An aspartate juts from the middle of a helix, with an arginine one turn away and a patch of valines and proline alongside. This mixed surface belongs to the target, a DUF2470 domain-containing protein from Eubacteriales, and the binder facing it is a nanobody.

Target sequence: MHDHHHTHEHGPDCGCGSGAHEHGPDCGCGEHAHEHGPDCDCGCHGHGNSVIDDALILSRSGTVRFEKPLRADSALDALVRKIQEICEAVAVDRVILGHVKALIQCEAGQAALSITRVDAPDVTVVGAWRDDAAVSECRLSLNILSVANTGARESVEALVAGLFE

Starting nanobody: QVQLQESGGGLVQPGGSLRLSCAASGSDFFNYRFGWYRQPPGKQREWVATISHYHRISYADSVKGRFAISRDNAKNTVYLQMNDLKPEDTAVYYCNANEDSDDSWGQGTQVTVSS

Predicted starting complex, target first:
Amino acid sequence: MHDHHHTHEHGPDCGCGSGAHEHGPDCGCGEHAHEHGPDCDCGCHGHGNSVIDDALILSRSGTVRFEKPLRADSALDALVRKIQEICEAVAVDRVILGHVKALIQCEAGQAALSITRVDAPDVTVVGAWRDDAAVSECRLSLNILSVANTGARESVEALVAGLFE
Amino acid sequence: QVQLQESGGGLVQPGGSLRLSCAASGSDFFNYRFGWYRQPPGKQREWVATISHYHRISYADSVKGRFAISRDNAKNTVYLQMNDLKPEDTAVYYCNANEDSDDSWGQGTQVTVSS
């Protein structure tokens, strides 16, 4: 798989110092520019993946500890509720253009969470989940992708940090 | 804080059915996990069923297949449909609402199953 390059770095494109043309490089020049004899790299400039380049992408794993042991079903509900708060910060009109996903692991078992509409989380247990087991902590892996509302990055990062100890 | 009031209890013959209701007021209903618990005569309170705010439902083994919990977010009400009732189902039934560490309890409704 290539991402070519560059740069941006650079894109290449050429050139021309008068990169007045919008597609300029790159390059070049620009930034990227690469690398050209007085020439530009034409096809390279940073057009690739610009939506992804602006997207909010955050992955975080860690342990969430409860102040006192909870029943596992209560712990699962609490984590789903906290992740929905994060989804509120990411969503536009209660929809996430992208996804929020989590894997939750604890003594009771494993559960997977996927949210694309804030008020309709999809929770699937993996194998058995022992609802009445006592749980003092869970391991949580959280992944966020949103191509909208990306100006909320700092608030989302703060909410995610607050979720882990 | 949510306040809870149960209704629908009564006397019923074995094999009969009852539907309990739990009306909730005072807070955001849709954020709570709700449950039904029961206290049989002379025994400690025991868990019966729960329903999460994302509609995950769990039952105690003794009631699986006979009881059904549900919630109606538009009416701020939780239900327990109890079918094929047995004398051992006799108890005071309590509604519970939980959000994180906060538990709220109703006052209970008596269910008596007697021939």
């Amino acid at each position: 798989m290539h991402d070519h390059h560059h740069t941006h770095e650079h894109g290449p494109d050429c050139g021309c110092g008068s990169g007045a043309h919008e597609h300029g490089p790159d390059c070049g020049c620009g930034e990227h520019a690469h690398e050209h004899g007085p020439d530009c790299d034409c096809g390279c400039h940073g057009h690739g993946n610009s939506v992804i380049d602006d997207a909010l992408i955050l992955s975080r794993s860690g342990t969430v500890r409860f102040e006192k042991p909870l029943r596992a079903d209560s712990a699962l509900d609490a984590l789903v509720r906290k992740i929905q708060e994060i989804c509120e910060a990411v969503a536009v009109d209660r929809v996430i253009l992208g996804h929020v996903k989590a894997l939750i692991q604890c003594e009771a078992g494993q559960a997977a969470l996927s949210i694309t509409r804030v008020d309709a989380p999809d929770v699937t247990v993996v194998g058995a989940w022992r609802d009445d087991a006592a749980v003092s902590e869970c391991r949580l892996s959280l992944n966020i992708l949103s191509v909208a509302n990306t100006g909320a990055r700092e608030s989302v990062e703060a909410l995610v940090a607050g979720l882990f100890e | 804080q949510v306040q809870l009031q149960e209704s629908g209890g009564g006397l019923v013959q074995p094999g009969g059915s009852l539907r309990l209701s739990c009306a909730a007021s005072g807070s955001d209903f849709f954020n709570y996990r709700f449950g039904w618990y029961r206290q049989p005569p002379g025994k400690q309170r025991e868990w019966v069923a729960t329903i999460s705010h994302y509609h995950r439902i769990s039952y105690a083994d003794s009631v699986k297949g006979r009881f059904a919990i549900s919630r109606d977010n538009a009416k701020n009400t939780v239900y327990l449909q109890m079918n094929d009732l047995k004398p051992e189902d006799t108890a005071v039934y309590y509604c519970n609402a939980n959000e994180d560490s906060d538990d709220s309890w109703g006052q209970g409704t008596q269910v008596t199953v007697s021939s």

Every structure here is a computed model, and every outcome is a prediction rather than a measurement. Numbering runs sequentially along each chain and follows no antibody scheme. Each mutant is built on the running best, initially the starting nanobody, and compared with it.

## Glutamine at 99

What happens when E99Q removes a negative charge from CDR3? The prediction hardly moves, and the mutation is not kept. Glutamate and glutamine both merely graze the target's Arg81, so the charge seems to contribute little.

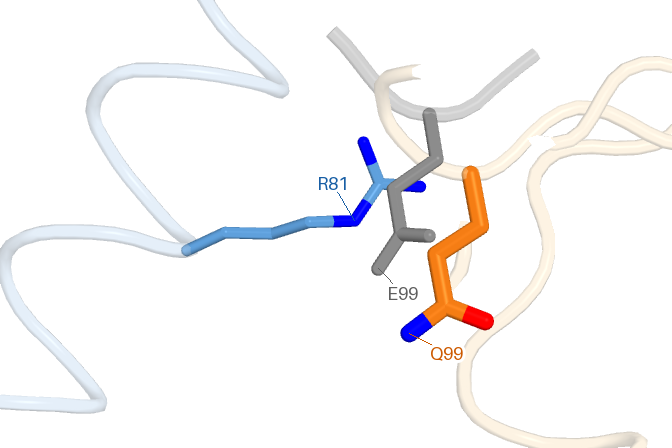
E99Q beside the target's Arg81, with the old side chain gray, the new one orange and the target blue. These views use one predicted model apiece and draw its polar contacts as dashes; the text goes by what most predictions agree on, which may be fewer bonds.

## Valine at 54

Can CDR2 trade a ring for a short branch, as in Y54V? This mutant underperforms badly in silico. The binder's Tyr54 hydrogen-bonds to the target's Asp77 and lies against Val80, Pro121 and Val123. Valine, which yields no reliable pose, has neither the reach nor a hydroxyl, and losing both may be too much in this setting.

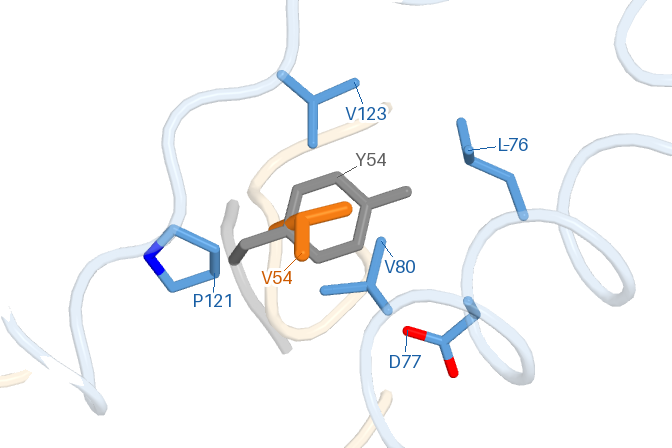
Y54V among the target's Leu76, Asp77, Val80, Pro121 and Val123.

## Aspartate at 52

How does S52D, also in CDR2, fare? It is predicted to impair binding severely. The binder's Ser52 just brushes the target's Asp77, and with aspartate there the model finds no convincing placement. A larger side chain may crowd this spot, with like charges adding repulsion.

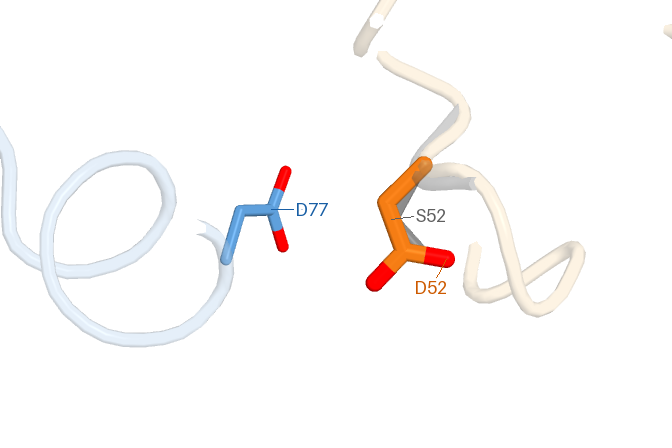
S52D laid onto the earlier design's pose, near the target's Asp77.

## Positions 33, 54 and 99

What about R33L/Y54T/E99D, one mutation in each CDR? It comes out far ahead in the prediction and becomes the running best.

The binder's Arg33 forms salt bridges with the target's Asp73 and Asp77, but sits near the like charge of Arg71. Leucine rests against both aspartates without that repulsion. Threonine at 54 keeps only the contact with the target's Pro121, while the binder's Asp99 makes a backbone hydrogen bond to the target's Arg81.

Elsewhere, the binder's Trp47 meets the target's Asp132, its Thr50 hydrogen-bonds to the target's Asp73, and its His53 gains a backbone hydrogen bond to the target's Asp77. Shorter side chains may let the nanobody settle closer, though no single mutation can take the credit.

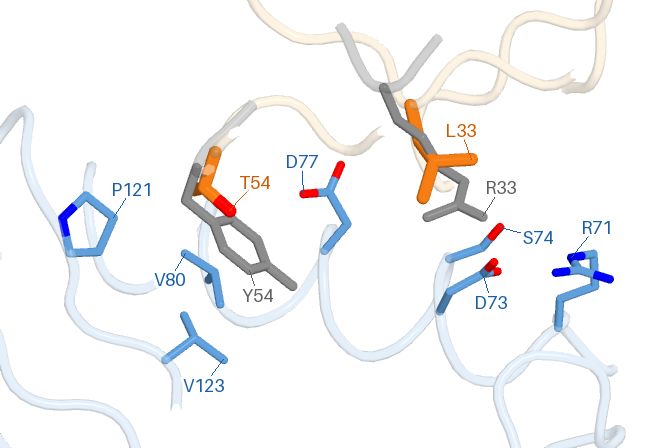
R33L and Y54T with the target's Arg71, Asp73, Ser74, Asp77, Val80, Pro121 and Val123.

## Histidine at 52

What does S52H do on this new background? It scores far below the running best. The binder's Ser52 now nestles against the target's Asp77, whereas histidine leaves the complex without a trustworthy pose. Since histidine is mostly neutral, size looks like a concern here even without a negative charge.

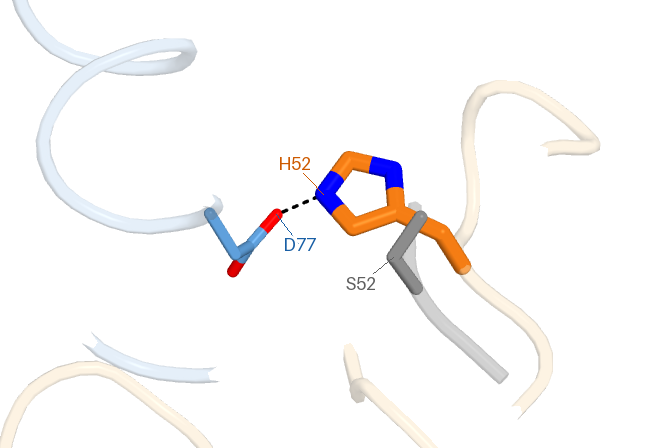
S52H next to the target's Asp77.

## Serine at 100

Does D100S in CDR3 shift the balance? The two designs come out about level, so aspartate stays. The binder's Asp100 leans on the target's Ala78 and forms a salt bridge with Lys82, while serine only skims that neighborhood. The contacts do not explain why losing the bridge costs so little.

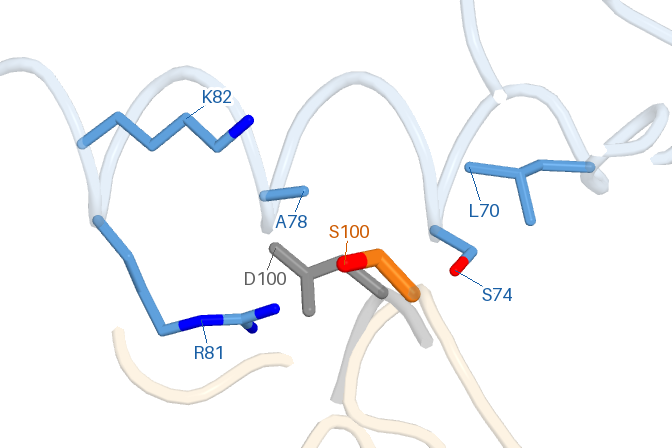
D100S with the target's Leu70, Ser74, Ala78, Arg81 and Lys82.

## Positions 52, 56 and 58

How does CDR2 take S52D/R56P/S58Q? The combination is predicted to destabilize the complex greatly. In the running best, the target's Asp131 holds a salt bridge with the binder's Arg56 and a hydrogen bond with its Ser58. The mutant has no dependable pose. Proline cannot make that bridge, and S52D has already fared poorly alone, so the blame cannot be apportioned.

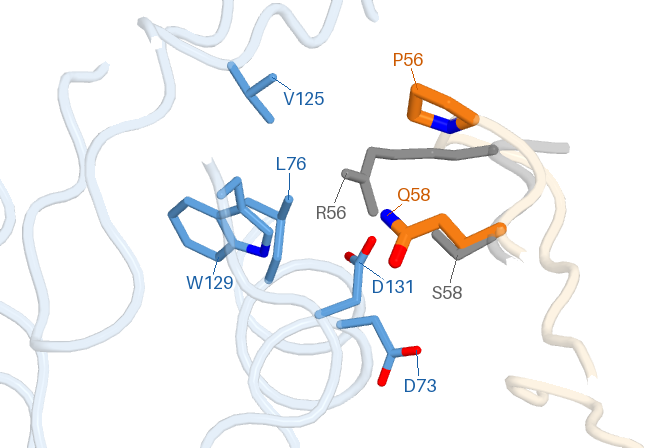
R56P and S58Q overlaid on the earlier pose, with the target's Asp73, Leu76, Val125, Trp129 and Asp131.

## Arginine at 58

What if S58R brings a positive charge to CDR2? The mutant falls far behind in the prediction. Arginine might seem a natural partner for the target's Asp131, yet no credible pose emerges. The binder's Ser58 already bonds to that aspartate at close range, where a long side chain probably lacks room.

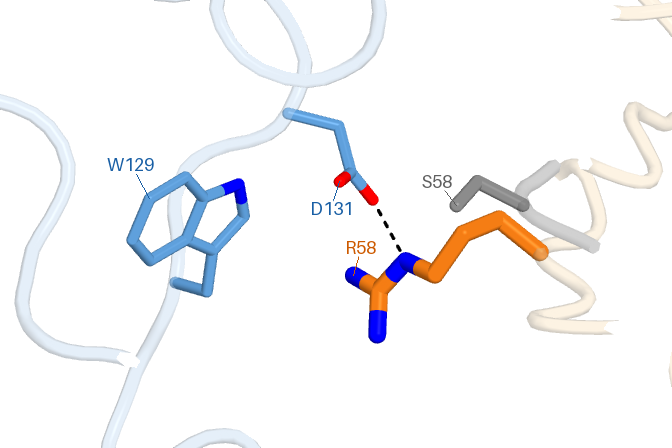
S58R beside the target's Trp129 and Asp131.

## Positions 50, 56 and 100

Where does T50S/R56M/D100A land? It scores far below the running best, and its placement is uncertain. Methionine and alanine cannot form the salt bridges to the target's Asp131 and Lys82, and serine offers its Asp73 less surface than threonine does. Since D100S costs little, suspicion falls more on the other two mutations, though neither is isolated.

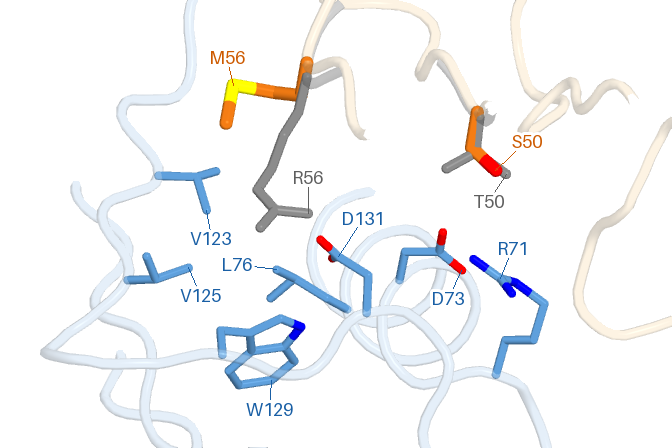
R56M and T50S on the earlier pose, with target residues including Arg71, Asp73, Leu76 and Asp131.

## Positions 31, 52 and 102

What follows from N31L/S52L/D102Q? Binding is predicted to suffer greatly, and the model cannot place the mutant with confidence. Beforehand, the binder's Asn31 makes a backbone hydrogen bond to the target's Arg81, while the binder's Asp102 has no lasting partner. Leucine at 52 crowding the target's Asp77 would fit the earlier results, but the other mutations may contribute.

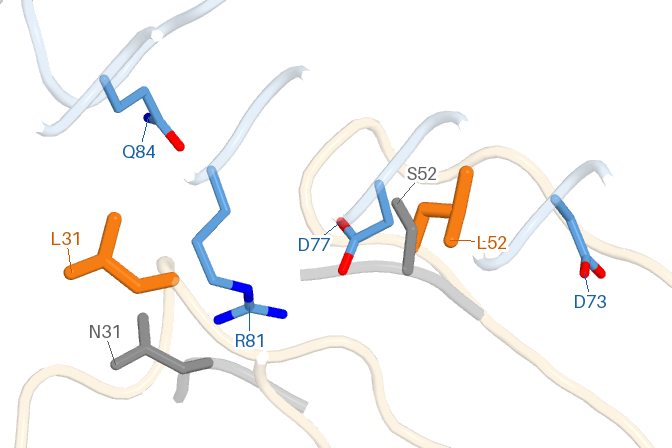
N31L and S52L with the target's Asp73, Asp77, Arg81 and Gln84.

## Arginine at 100

What does reversing a charge with D100R do? It underperforms in silico. Arginine still touches the target's Ala78, but the salt bridge to Lys82 is gone. Serine gives up that bridge at little cost, so the trouble is more likely added bulk or a positive charge near the target's lysine.

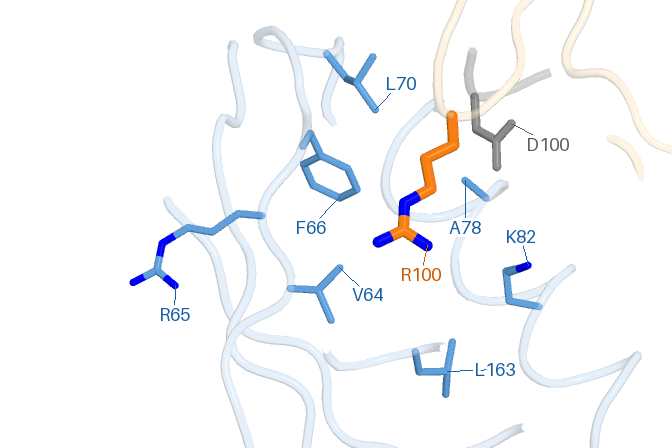
D100R among target residues including Phe66, Leu70, Ala78 and Lys82.

## Phenylalanine at 32

Does removing a CDR1 hydroxyl with Y32F matter? The prediction is essentially unchanged, and tyrosine remains. Either ring makes only glancing contact with the target's Asp77, which suggests the hydroxyl has little work at the interface.

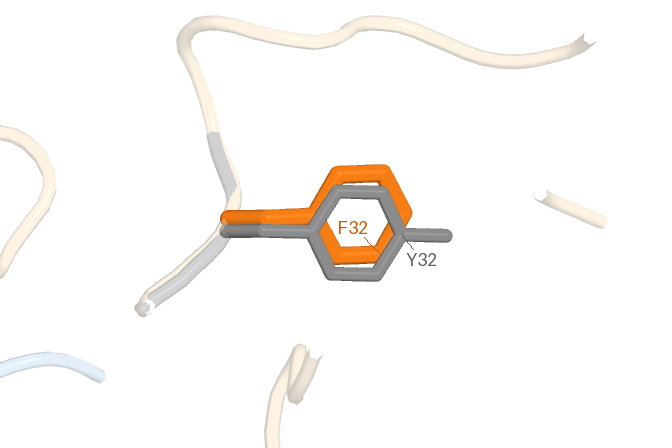
Y32F, with no target residue near enough to be drawn.

## Positions 53, 54 and 56

How about H53P/T54Y/R56L, which includes a return to the starting tyrosine? It comes out far behind in the prediction, with no settled pose. The binder's His53 hydrogen-bonds to the target's Asp77 and Gln84, reaching Asp77 through the backbone too. Proline has no backbone NH to donate, and leucine at 56 cannot pair with the target's Asp131. Either loss, or the restored ring, could be responsible.

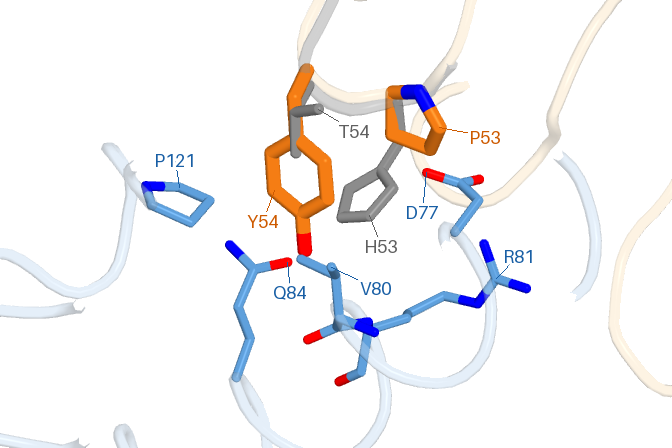
T54Y and H53P placed on the earlier pose, with the target's Asp77, Val80, Arg81, Gln84 and Pro121.

## Isoleucine at 53

What if H53I puts a branched hydrocarbon in CDR2? It is predicted to improve binding and becomes the running best. Isoleucine gives up histidine's side-chain hydrogen bonds but keeps the backbone bond to the target's Asp77, along with packing against Asp77 and Val80.

Nearby, the binder's Thr54 now reaches the target's Val80 and Val123, and the binder's Arg56 also meets Val123. Better nonpolar packing apparently outweighs the polar losses, which include the bridge from the binder's Asp100 to the target's Lys82.

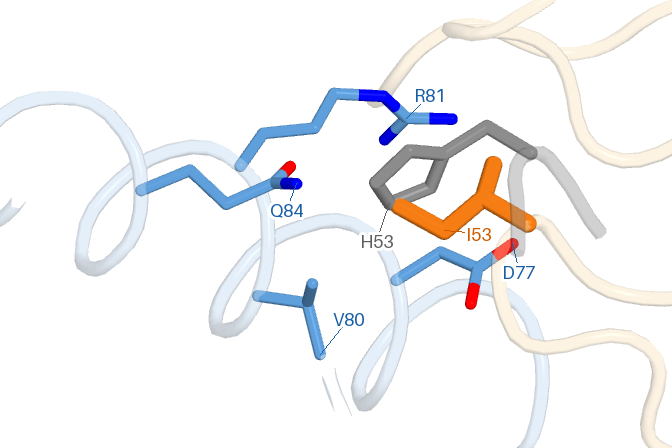
H53I with the target's Asp77, Val80, Arg81 and Gln84.

## Serine at 100 again

What does D100S do now? It outperforms the running best by a wide margin in silico and is carried forward. The binder's Asp100, at this point paired with the target's Arg81, gives way to a serine that hydrogen-bonds to Arg81 and to both the backbone and side chain of the target's Ser74. Contact with the target's Ala78 remains.

The binder's Leu33 also shifts from the target's Asp77 to Ser74, and the binder's Asp99 regains a backbone bond to Arg81. The two D100S mutants differ only by H53I, so that mutation may seat the nanobody where a short hydroxyl can find partners.

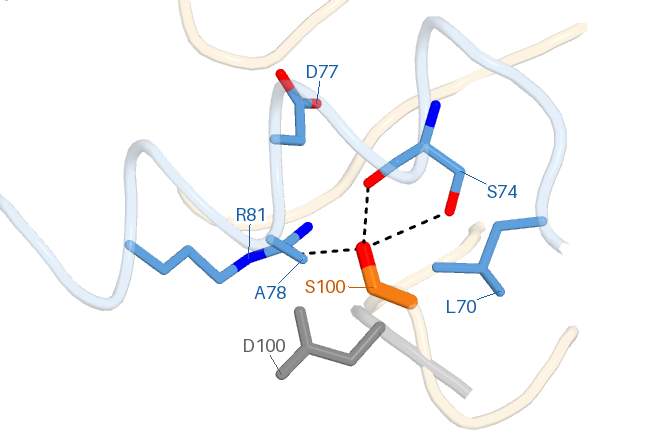
D100S with the target's Leu70, Ser74, Asp77, Ala78 and Arg81.

## Proline at 52

How does the compact ring of S52P fare? It is predicted to destabilize the complex sharply. The binder's Ser52 touches the target's Asp77 only lightly, yet proline leaves no reliable pose. Taken with the other replacements, this suggests that serine both fits a tight space and supports the shape of CDR2.

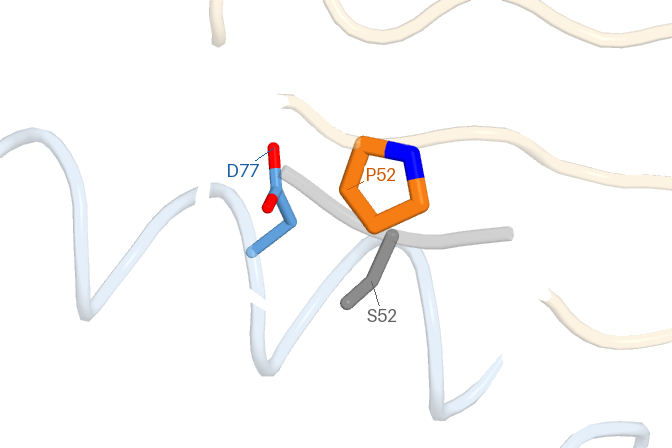
S52P near the target's Asp77.

## Aspartate at 53

What happens when I53D makes this CDR2 position acidic? The mutant scores far below the running best and cannot be placed convincingly. Isoleucine lies against the target's Asp77 and Val80, so aspartate would probably repel the first and pack poorly against the second.

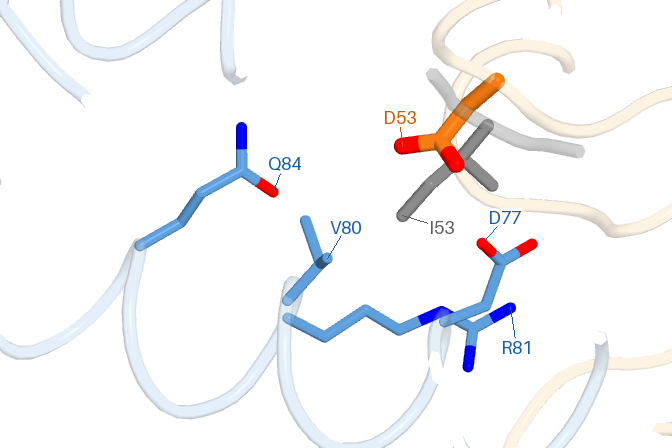
I53D superimposed on the earlier pose, with the target's Asp77, Val80, Arg81 and Gln84.

## What the target wants

The best design overall carries R33L/H53I/Y54T/E99D/D100S and comes out far ahead of the start, with a confidently predicted interface.

Final nanobody: QVQLQESGGGLVQPGGSLRLSCAASGSDFFNYLFGWYRQPPGKQREWVATISITHRISYADSVKGRFAISRDNAKNTVYLQMNDLKPEDTAVYYCNANDSSDDSWGQGTQVTVSS

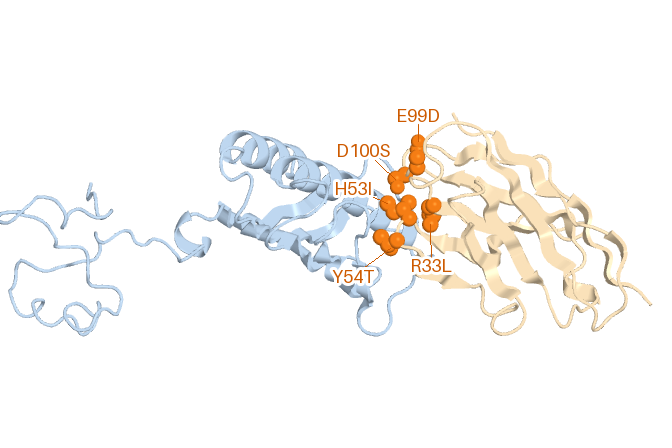
The whole final complex, with the target pale blue, the binder pale orange and side chains that differ from the start as orange spheres.

The predictions favor compact, uncharged side chains along the target's helix. The binder's Leu33 covers the target's Asp73 and Ser74. In CDR2, Ile53 and Thr54 together cover the target's Val80, Pro121 and Val123, with a backbone bond from position 53 to the target's Asp77.

Around that core, they favor closely matched polar partners. The binder's Thr50 bonds to the target's Arg71 and Asp73, with framework Trp47 packed alongside, and the binder's Arg56 and Ser58 hold the target's Asp131. The target's Arg81 takes backbone bonds from CDR1 and CDR3. Once isoleucine occupies binder position 53, serine at 100 links Arg81 with the target's Ser74.

On the binder, the predictions argue against replacing Ser52, and against aspartate at 53 or arginine at 58 or 100. Valine at 54 is disfavored on the starting background. Keeping Arg56 looks prudent, although it is only ever changed alongside other residues.